Designing a nanobody against LYR motif-containing protein 2

The target is LYR motif-containing protein 2 from Panpulmonata, possibly one domain of it: MSYKTLKQFILRSEVLKLYRSFLRLSYKVEDKARRKELQYWIRSDFDSNKNHTEEEVIKMAISRGKLSLRELEQTIMIAK

The starting binder is a 122-residue nanobody: QVQLQESGGGLVQAGGSLRLSCAASGNTSSIAGSGWYRQAPGKEREFVASIRRDGTAVYADSVKGRFTISRDNAKNTVYLQMNSLKPEDTAVYYCAVSQTKIFLLAGSESYWGQGTQVTVSS

Computed backbone of the complex, before any changes:
Amino acid sequence: MSYKTLKQFILRSEVLKLYRSFLRLSYKVEDKARRKELQYWIRSDFDSNKNHTEEEVIKMAISRGKLSLRELEQTIMIAK
Amino acid sequence: QVQLQESGGGLVQAGGSLRLSCAASGNTSSIAGSGWYRQAPGKEREFVASIRRDGTAVYADSVKGRFTISRDNAKNTVYLQMNSLKPEDTAVYYCAVSQTKIFLLAGSESYWGQGTQVTVSS
Repeated sequence: MSYKTLKQFILRSEVLKLYRSFLRLSYKVEDKARRKELQYWIRSDFDSNKNHTEEEVIKMAISRGKLSLRELEQTIMIAK
Repeated sequence: QVQLQESGGGLVQAGGSLRLSCAASGNTSSIAGSGWYRQAPGKEREFVASIRRDGTAVYADSVKGRFTISRDNAKNTVYLQMNSLKPEDTAVYYCAVSQTKIFLLAGSESYWGQGTQVTVSS
């Protein structure tokens, strides 16, 4: 059992959903080399946040991640 | 606008090392990240490594542990230290920079150098 509480399980599920949303969006980048770079950065950014243990810090990271997802979507639309 | 000049390519034996440099000029204060791509004859261009202004870096799996990207803010220069070189590393290496800080090279505002040849003989 990796999770101590229901809250920890729910927060992990939200992080995984956000990670999958970033990866899905990355496939709208047509240039394979830029797409791979973006995917490496996505993995790196989520890996750097996985060590947070405090609920409030994790919630703030999720909120910032959702804003970053919207910004990435807009950036991809401009670049096409 | 930003201008990029790569240097440091050449011919080297397998197992050897090279250090590539990418000097940026122009509006360099707007650069959020820098990176390297490469293209071998008959292949698609591929990502090698990139670094953000804060010093965090990512590497393609094929070069991780052998290549190190670094930056010198005073010289507006990005370096790629390539160790344990293999014939598969033979390619033209391109420097690139981006003004977007969220994801390097994923936006419409990126600039590319002309490339430098790296040839690794077996």

Residues are numbered sequentially along each chain, not by an antibody scheme. All structures and binding outcomes here are computed predictions, not measurements.

The site is mostly helical. On one stretch, target E37 hydrogen-bonds to binder Y37 and S50, while target Y40 and W41 lie against the framework and CDR2. Binder R52 forms a salt bridge with target D45, and CDR3 reaches across to target E71 and A79. Each variant is built on, and compared with, the template: the best design so far.

1. The S50Y+I102R variant is predicted to bind less avidly than the template. In CDR2, S50 hydrogen-bonds to target E37 and W41, whereas tyrosine only rests against them. In CDR3, arginine gives up isoleucine's contact with target E71 and merely grazes W41 and S68. Either loss could be responsible.

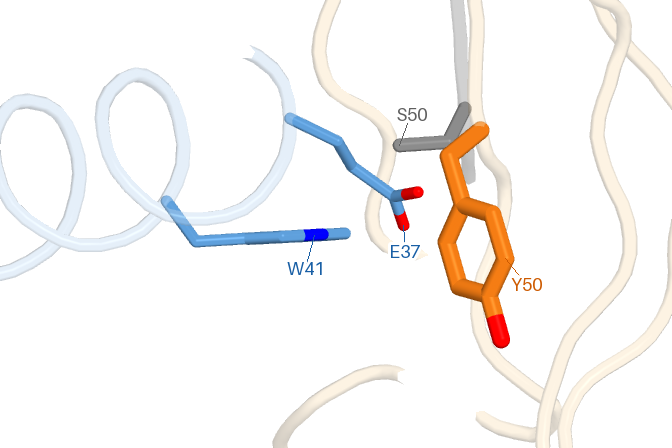
S50Y beside target E37 and W41, with the old side chain gray, the new one orange and target residues blue. The close-ups each come from a single predicted structure, whose polar contacts are dashed; the description keeps to bonds found in a majority of the models.

2. The V58A+F103M+S108K form is expected to grip the target less tightly. Alanine still meets target Y40 and W41, but offers less surface than valine. Residue 103 trades target W41 for L72 and T75, and residue 108 loses A79. A new salt bridge from binder D61 to target R43 apparently cannot compensate.

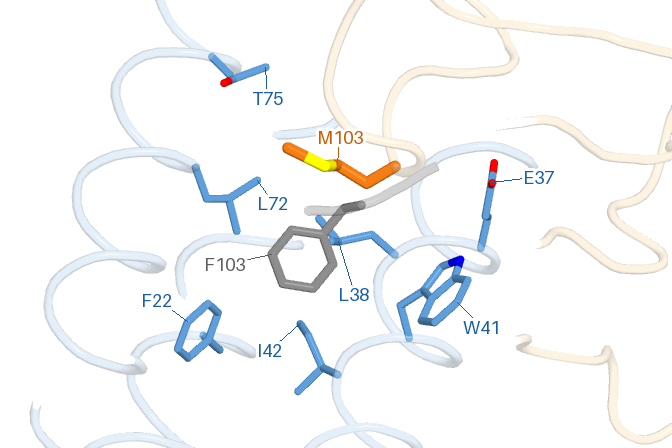
F103M among target L38, W41, L72 and T75.

3. The L104I+G107Y variant, set against the template, is predicted to be a roughly equivalent binder. Tyrosine turns glycine's faint contacts into packing against target V29, T75, I76 and A79, while residue 104 loosens its hold on target E37. Gain and loss may cancel, and the template stays.

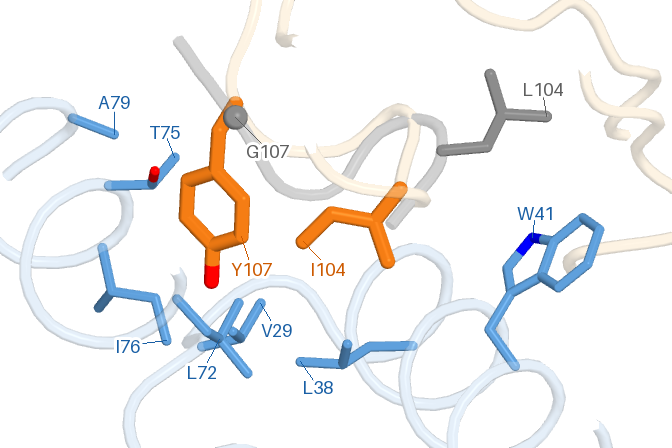
L104I+G107Y near target V29, L72, T75, I76 and A79.

4. Predicted binding strength for R52Y+V58L+L104Y is far lower than for the template. The variant has no reliable placement, so its contacts cannot be read. Tyrosine cannot replace R52's salt bridge to target D45, and the bulkier residues 58 and 104 may crowd target Y40, W41 and E37.

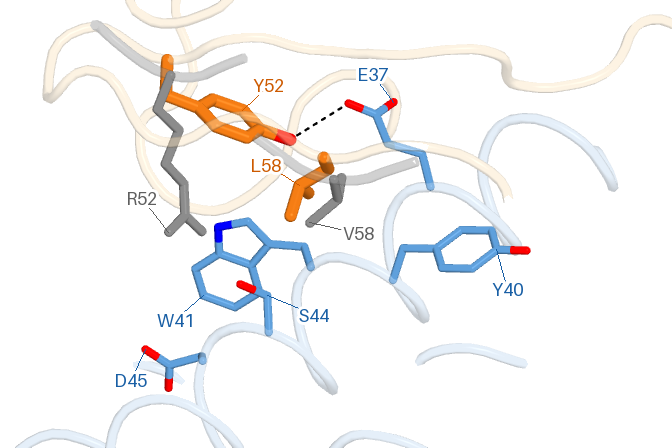
R52Y+V58L near target Y40, W41 and D45.

5. The S50Q+F103I variant is expected to bind far less avidly, and its position on the target is uncertain. Glutamine is polar but may be too long to reproduce serine's hydrogen bonds to target E37 and W41. Isoleucine also removes an aromatic neighbor of W41.

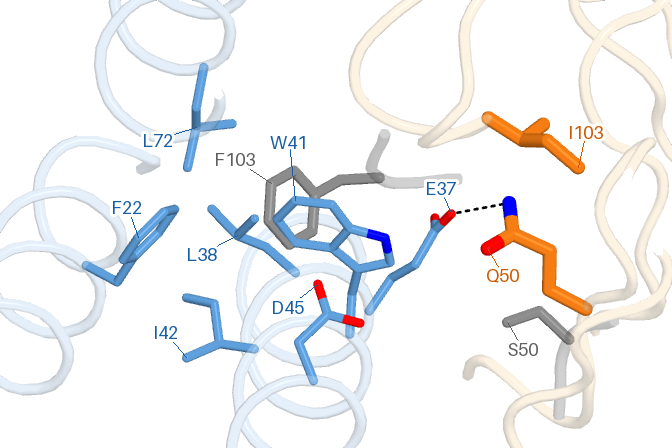
S50Q+F103I near target E37, L38 and W41.

6. The G33L+I102Y+L104M form is predicted to grip the target more tightly. Leucine gives CDR1 a contact with target W41 that glycine lacked. Residue 102 leaves target E71 for L38 and L72, nonpolar partners that suit a ring, and the M104 backbone hydrogen-bonds to target R34 and E37. Binder F103 gains target R34 and I76, and L105 gains T75, though binder A60 loses target Y40. The swaps share the credit, and all three enter the template.

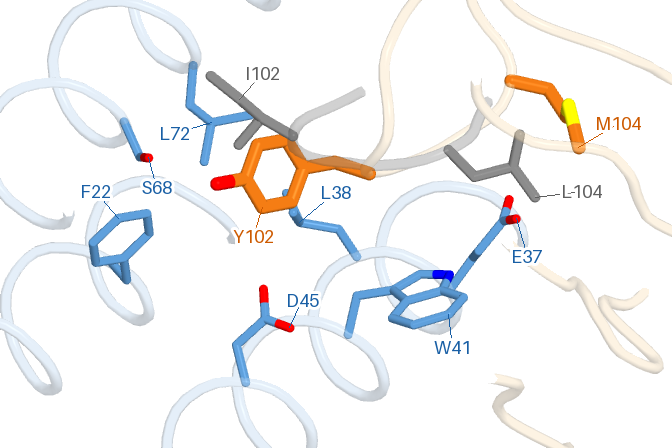
I102Y+L104M near target E37, L38, W41 and L72.

7. The F103Y+A106P variant, set against the template, is a stronger binder in the prediction. Tyrosine keeps phenylalanine's contacts with target R34, E37, L38 and I76 and extends to V29. Proline settles against target A79, which alanine only brushed, and may stiffen the loop. Binder M104 also adds packing against target E37. Both swaps are carried forward.

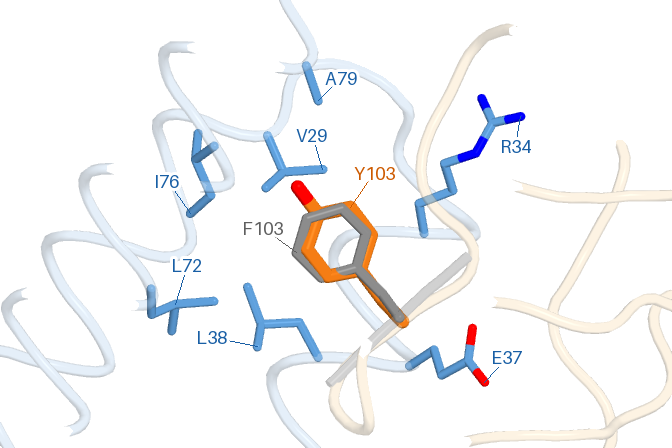
F103Y among target V29, R34, L38 and I76.

8. Predicted binding strength for T100S+L105P+E109Y is higher than for the template. Residue 100 has no lasting contact before or after, and residue 105 keeps target T75. The clearest change is at 109, where an unengaged glutamate becomes a ring lying against nonpolar target I78 and A79. Binder Y102 also gains target F22 and S68, and Y103 gains L72, suggesting a better-seated loop. All three swaps join the template.

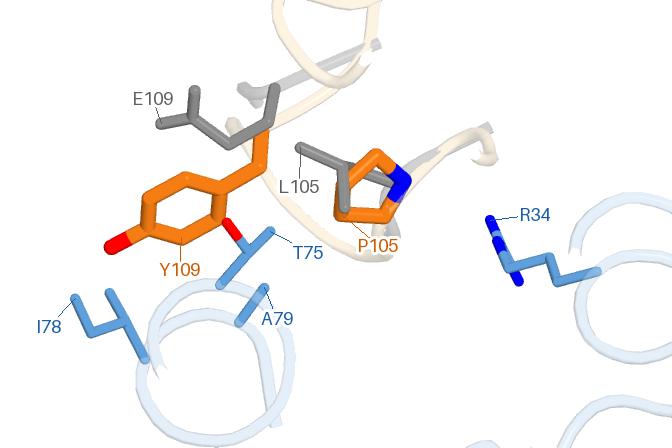
L105P+E109Y near target T75, I78 and A79.

9. The Y102T+Y103L+Y109V variant is expected to bind far less avidly than the template. Three rings go at once, and the binder shifts. T102 exchanges target F22, L38, S68 and L72 for E71, L103 holds nothing steadily, and V109 leaves target I78 and A79 for R34. The smaller side chains probably cannot cover this broad nonpolar surface.

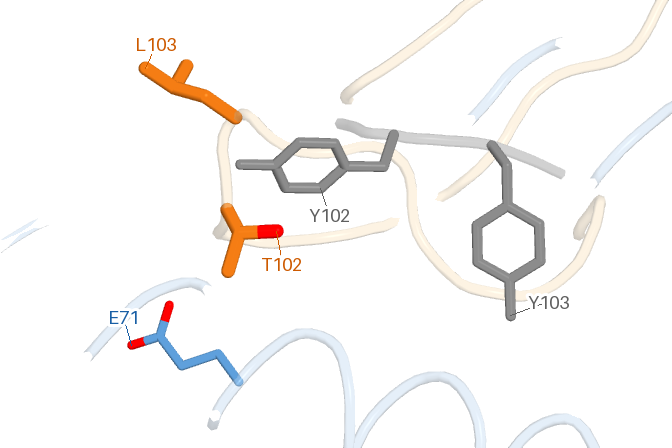
Y102T+Y103L with target E71.

10. The Y59F+Y102P+P106M form is predicted to grip far less tightly. Residue 59 only skims target Y40 either way. Proline at 102 keeps none of tyrosine's contacts, and residue 106 moves from target R34 and A79 to L38. As the binder shifts, Y103 loses target V29 and R34, so the CDR3 swaps are the likelier cause.

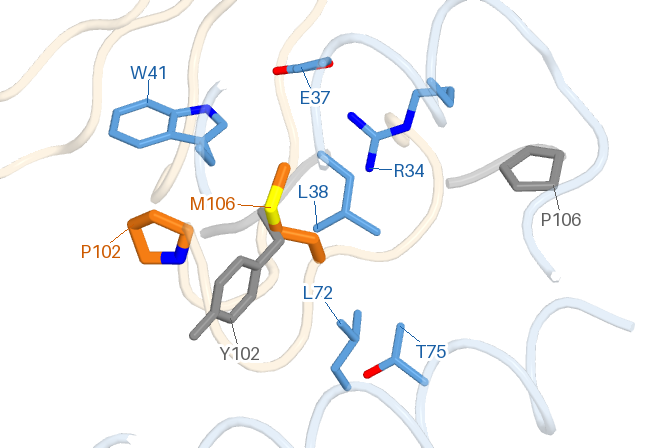
Y102P+P106M near target R34, L38 and L72.

11. The R52W+A57F+Y102N variant, set against the template, is computed to be a far weaker binder, with no dependable docking position. It removes both the charge facing target D45 and the ring against target F22, L38 and L72. Phenylalanine also adds bulk where A57 just reaches target W41. These effects cannot be separated.

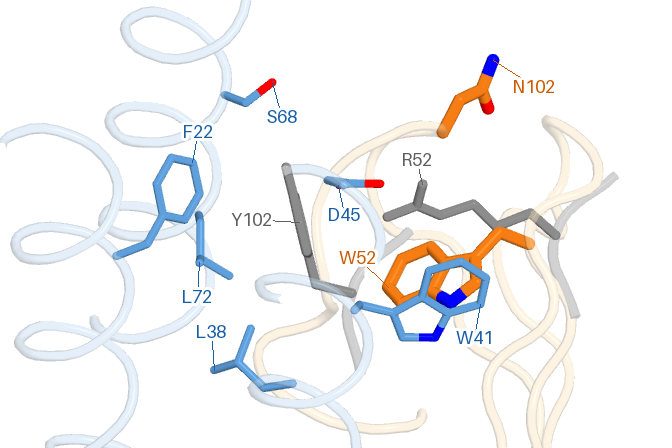
R52W+Y102N near target F22, L38, W41, D45 and L72.

12. Predicted binding strength for S50L+Y59F+Y102F is far lower, and no convincing complex emerges. The swaps at 59 and 102 each remove only a hydroxyl. Leucine is the more suspect change, since its side chain cannot make serine's hydrogen bonds to target E37 and W41.

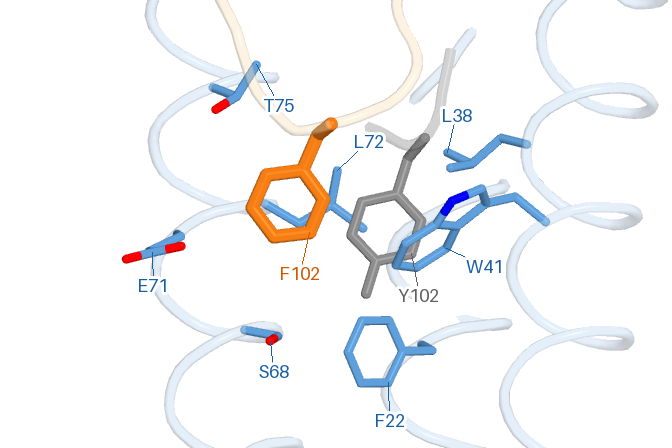
Y102F among target F22, L38, S68 and L72.

13. The S50F+Y59W+Y103R variant is expected to bind far less avidly and cannot be placed with confidence. Residue 50 again grows and loses its hydroxyl, while residue 59 grows beside target Y40. Arginine at 103 would bring positive charge near target R34 and the nonpolar V29, L38, L72 and I76, a plausible mismatch.

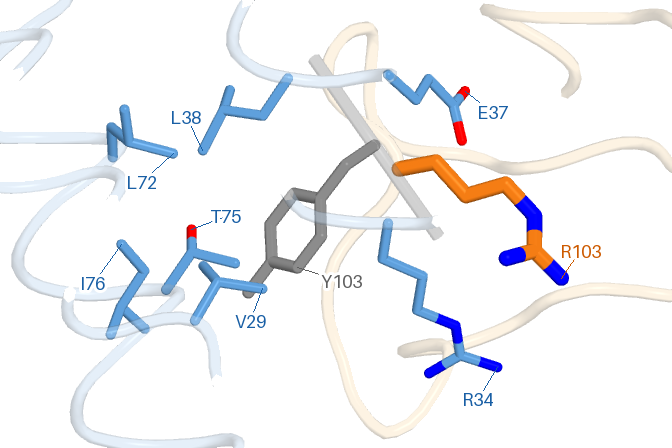
Y103R near target V29, R34, L38, L72 and I76.

14. The L33N+R52W+Y109T form is predicted to grip far less tightly, with its placement unresolved. Polar residues replace the leucine against target W41 and the ring against target I78 and A79, and tryptophan cannot form the salt bridge to target D45. Support is probably lost on both sides of the site.

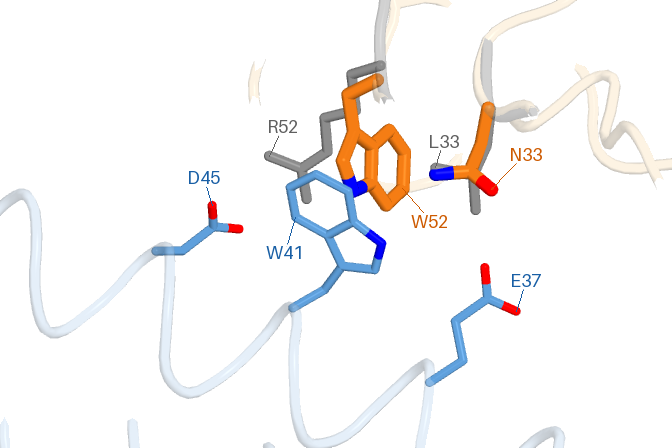
L33N+R52W near target E37, W41 and D45.

15. The Y102R+P106D variant, set against the template, is a weaker binder in the prediction. Aspartate makes a salt bridge and a backbone hydrogen bond with target R34. Arginine, however, abandons tyrosine's contacts and only grazes target E71 and T75, while binder Y103 loses target R34 and L72. The new charge pair seems not to repay the lost packing.

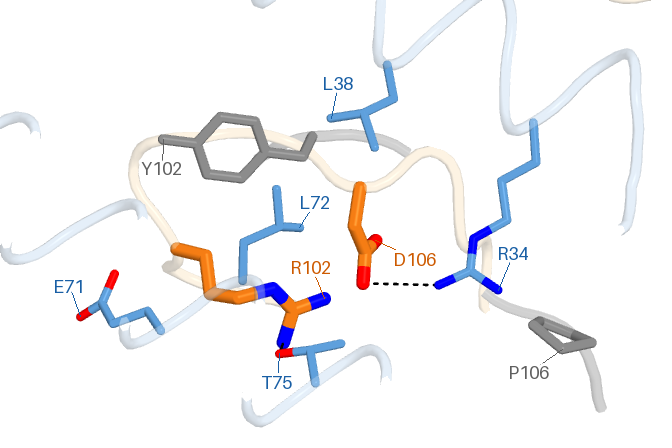
Y102R+P106D near target R34, E71 and T75.

16. Predicted binding strength for Y102S+Y109R is far lower than for the template. Neither new residue keeps a steady contact where the tyrosines covered target F22, L38, S68, L72, I78 and A79. Binder Y103 also loses target L72 and I76, and M104 stops packing against E37, suggesting that the loop's contacts support one another.

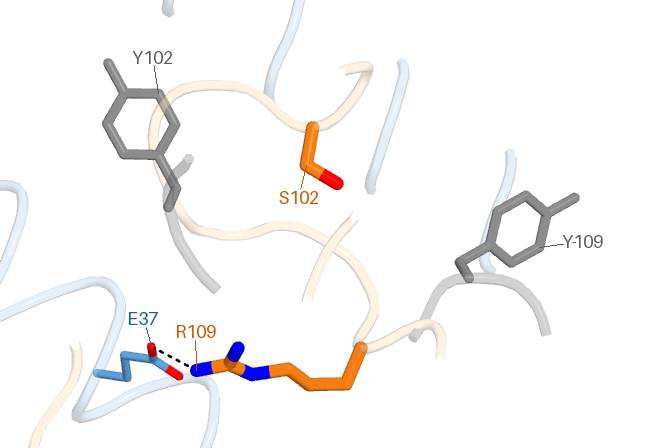
Y102S+Y109R with target E37.

17. The L33R+I51Y+R52G variant is expected to bind far less avidly, and has no trustworthy pose. All three positions border target W41, though I51 only lightly. Glycine removes R52's contact with that ring and its salt bridge to target D45, and an arginine at 33 apparently cannot stand in.

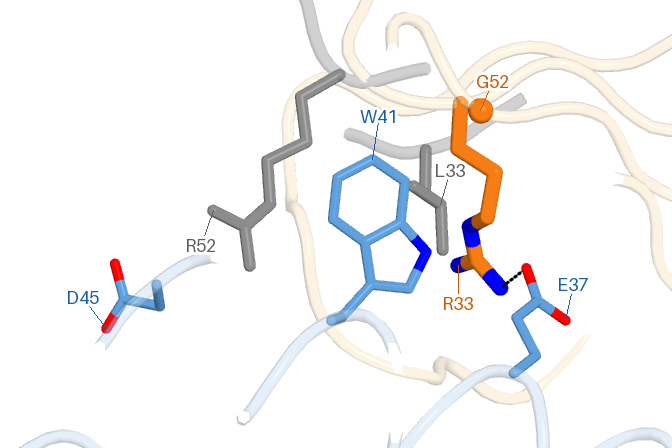
L33R+R52G near target E37, W41 and D45.

18. The K101L+Y102W form is predicted to grip far less tightly. Residue 101 loses only glancing contacts with target W41 and S68, but tryptophan keeps none of Y102's packing. Being aromatic may not be enough: the double ring could be too large for the space among target F22, L38 and L72.

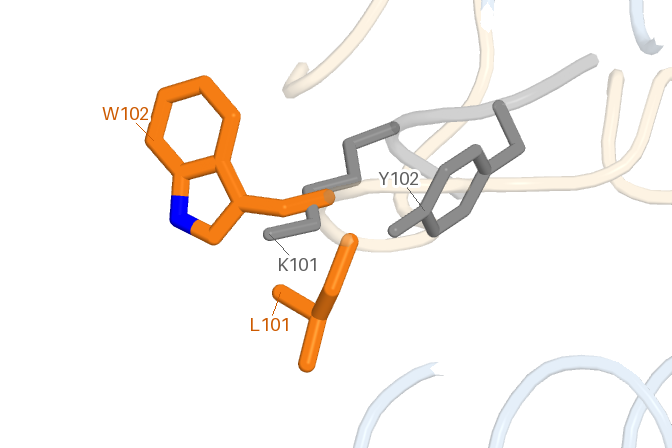
K101L+Y102W, with no target residue close enough to be drawn.

19. The T56S+Y102F variant, set against the template, is predicted to be a roughly equivalent binder. Serine still meets target W41, and phenylalanine retains target F22, L38, S68 and L72. The six-membered ring at 102 therefore seems to matter more than its hydroxyl, which strengthens the suspicion of S50L in variant 12. The template is unchanged.

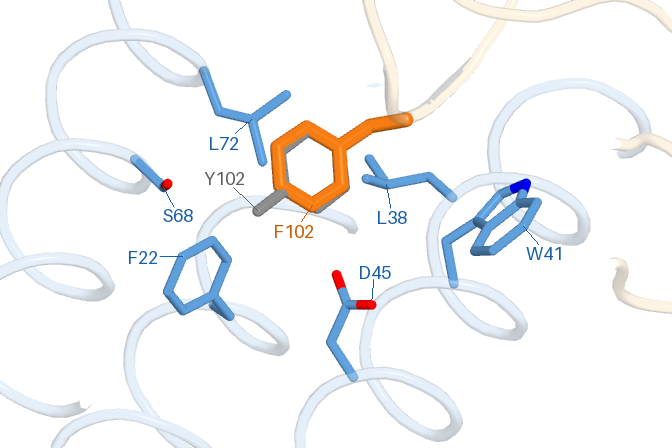
Y102F among target F22, L38, S68 and L72.

The best design overall is variant 8, carrying G33L+T100S+I102Y+F103Y+L104M+L105P+A106P+E109Y. It is predicted to bind far more strongly than the starting nanobody, with a confidently modelled interface.

Its sequence is: QVQLQESGGGLVQAGGSLRLSCAASGNTSSIALSGWYRQAPGKEREFVASIRRDGTAVYADSVKGRFTISRDNAKNTVYLQMNSLKPEDTAVYYCAVSQSKYYMPPGSYSYWGQGTQVTVSS

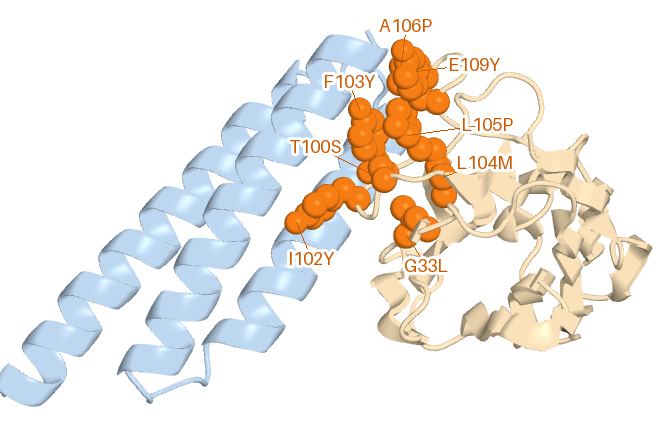
The final complex, with the target pale blue, the binder pale orange and side chains that differ from the start as orange spheres.

The predictions favor a binder that holds two neighboring surfaces, although the swaps always came in groups, so each position's role is an inference. Around target E37, Y40, W41 and D45, they favor a small hydrogen-bonding serine at binder position 50, arginine at 52 for the salt bridge, and moderate nonpolar side chains at 33 and 58. Binder Y37, F47 and D61 support this surface from the framework.

On the other surface, they favor rings in CDR3: tyrosine or phenylalanine at 102 against target F22, L38 and L72, tyrosine at 103 against target V29, L38, L72 and I76, and tyrosine at 109 against target I78 and A79. Between these, the M104 backbone bonds to target R34 and E37, and prolines at 105 and 106 rest on target T75 and A79. The predictions argue against enlarging residue 50, removing the charge at 52, putting tryptophan at 102, or replacing the three rings with small or charged side chains.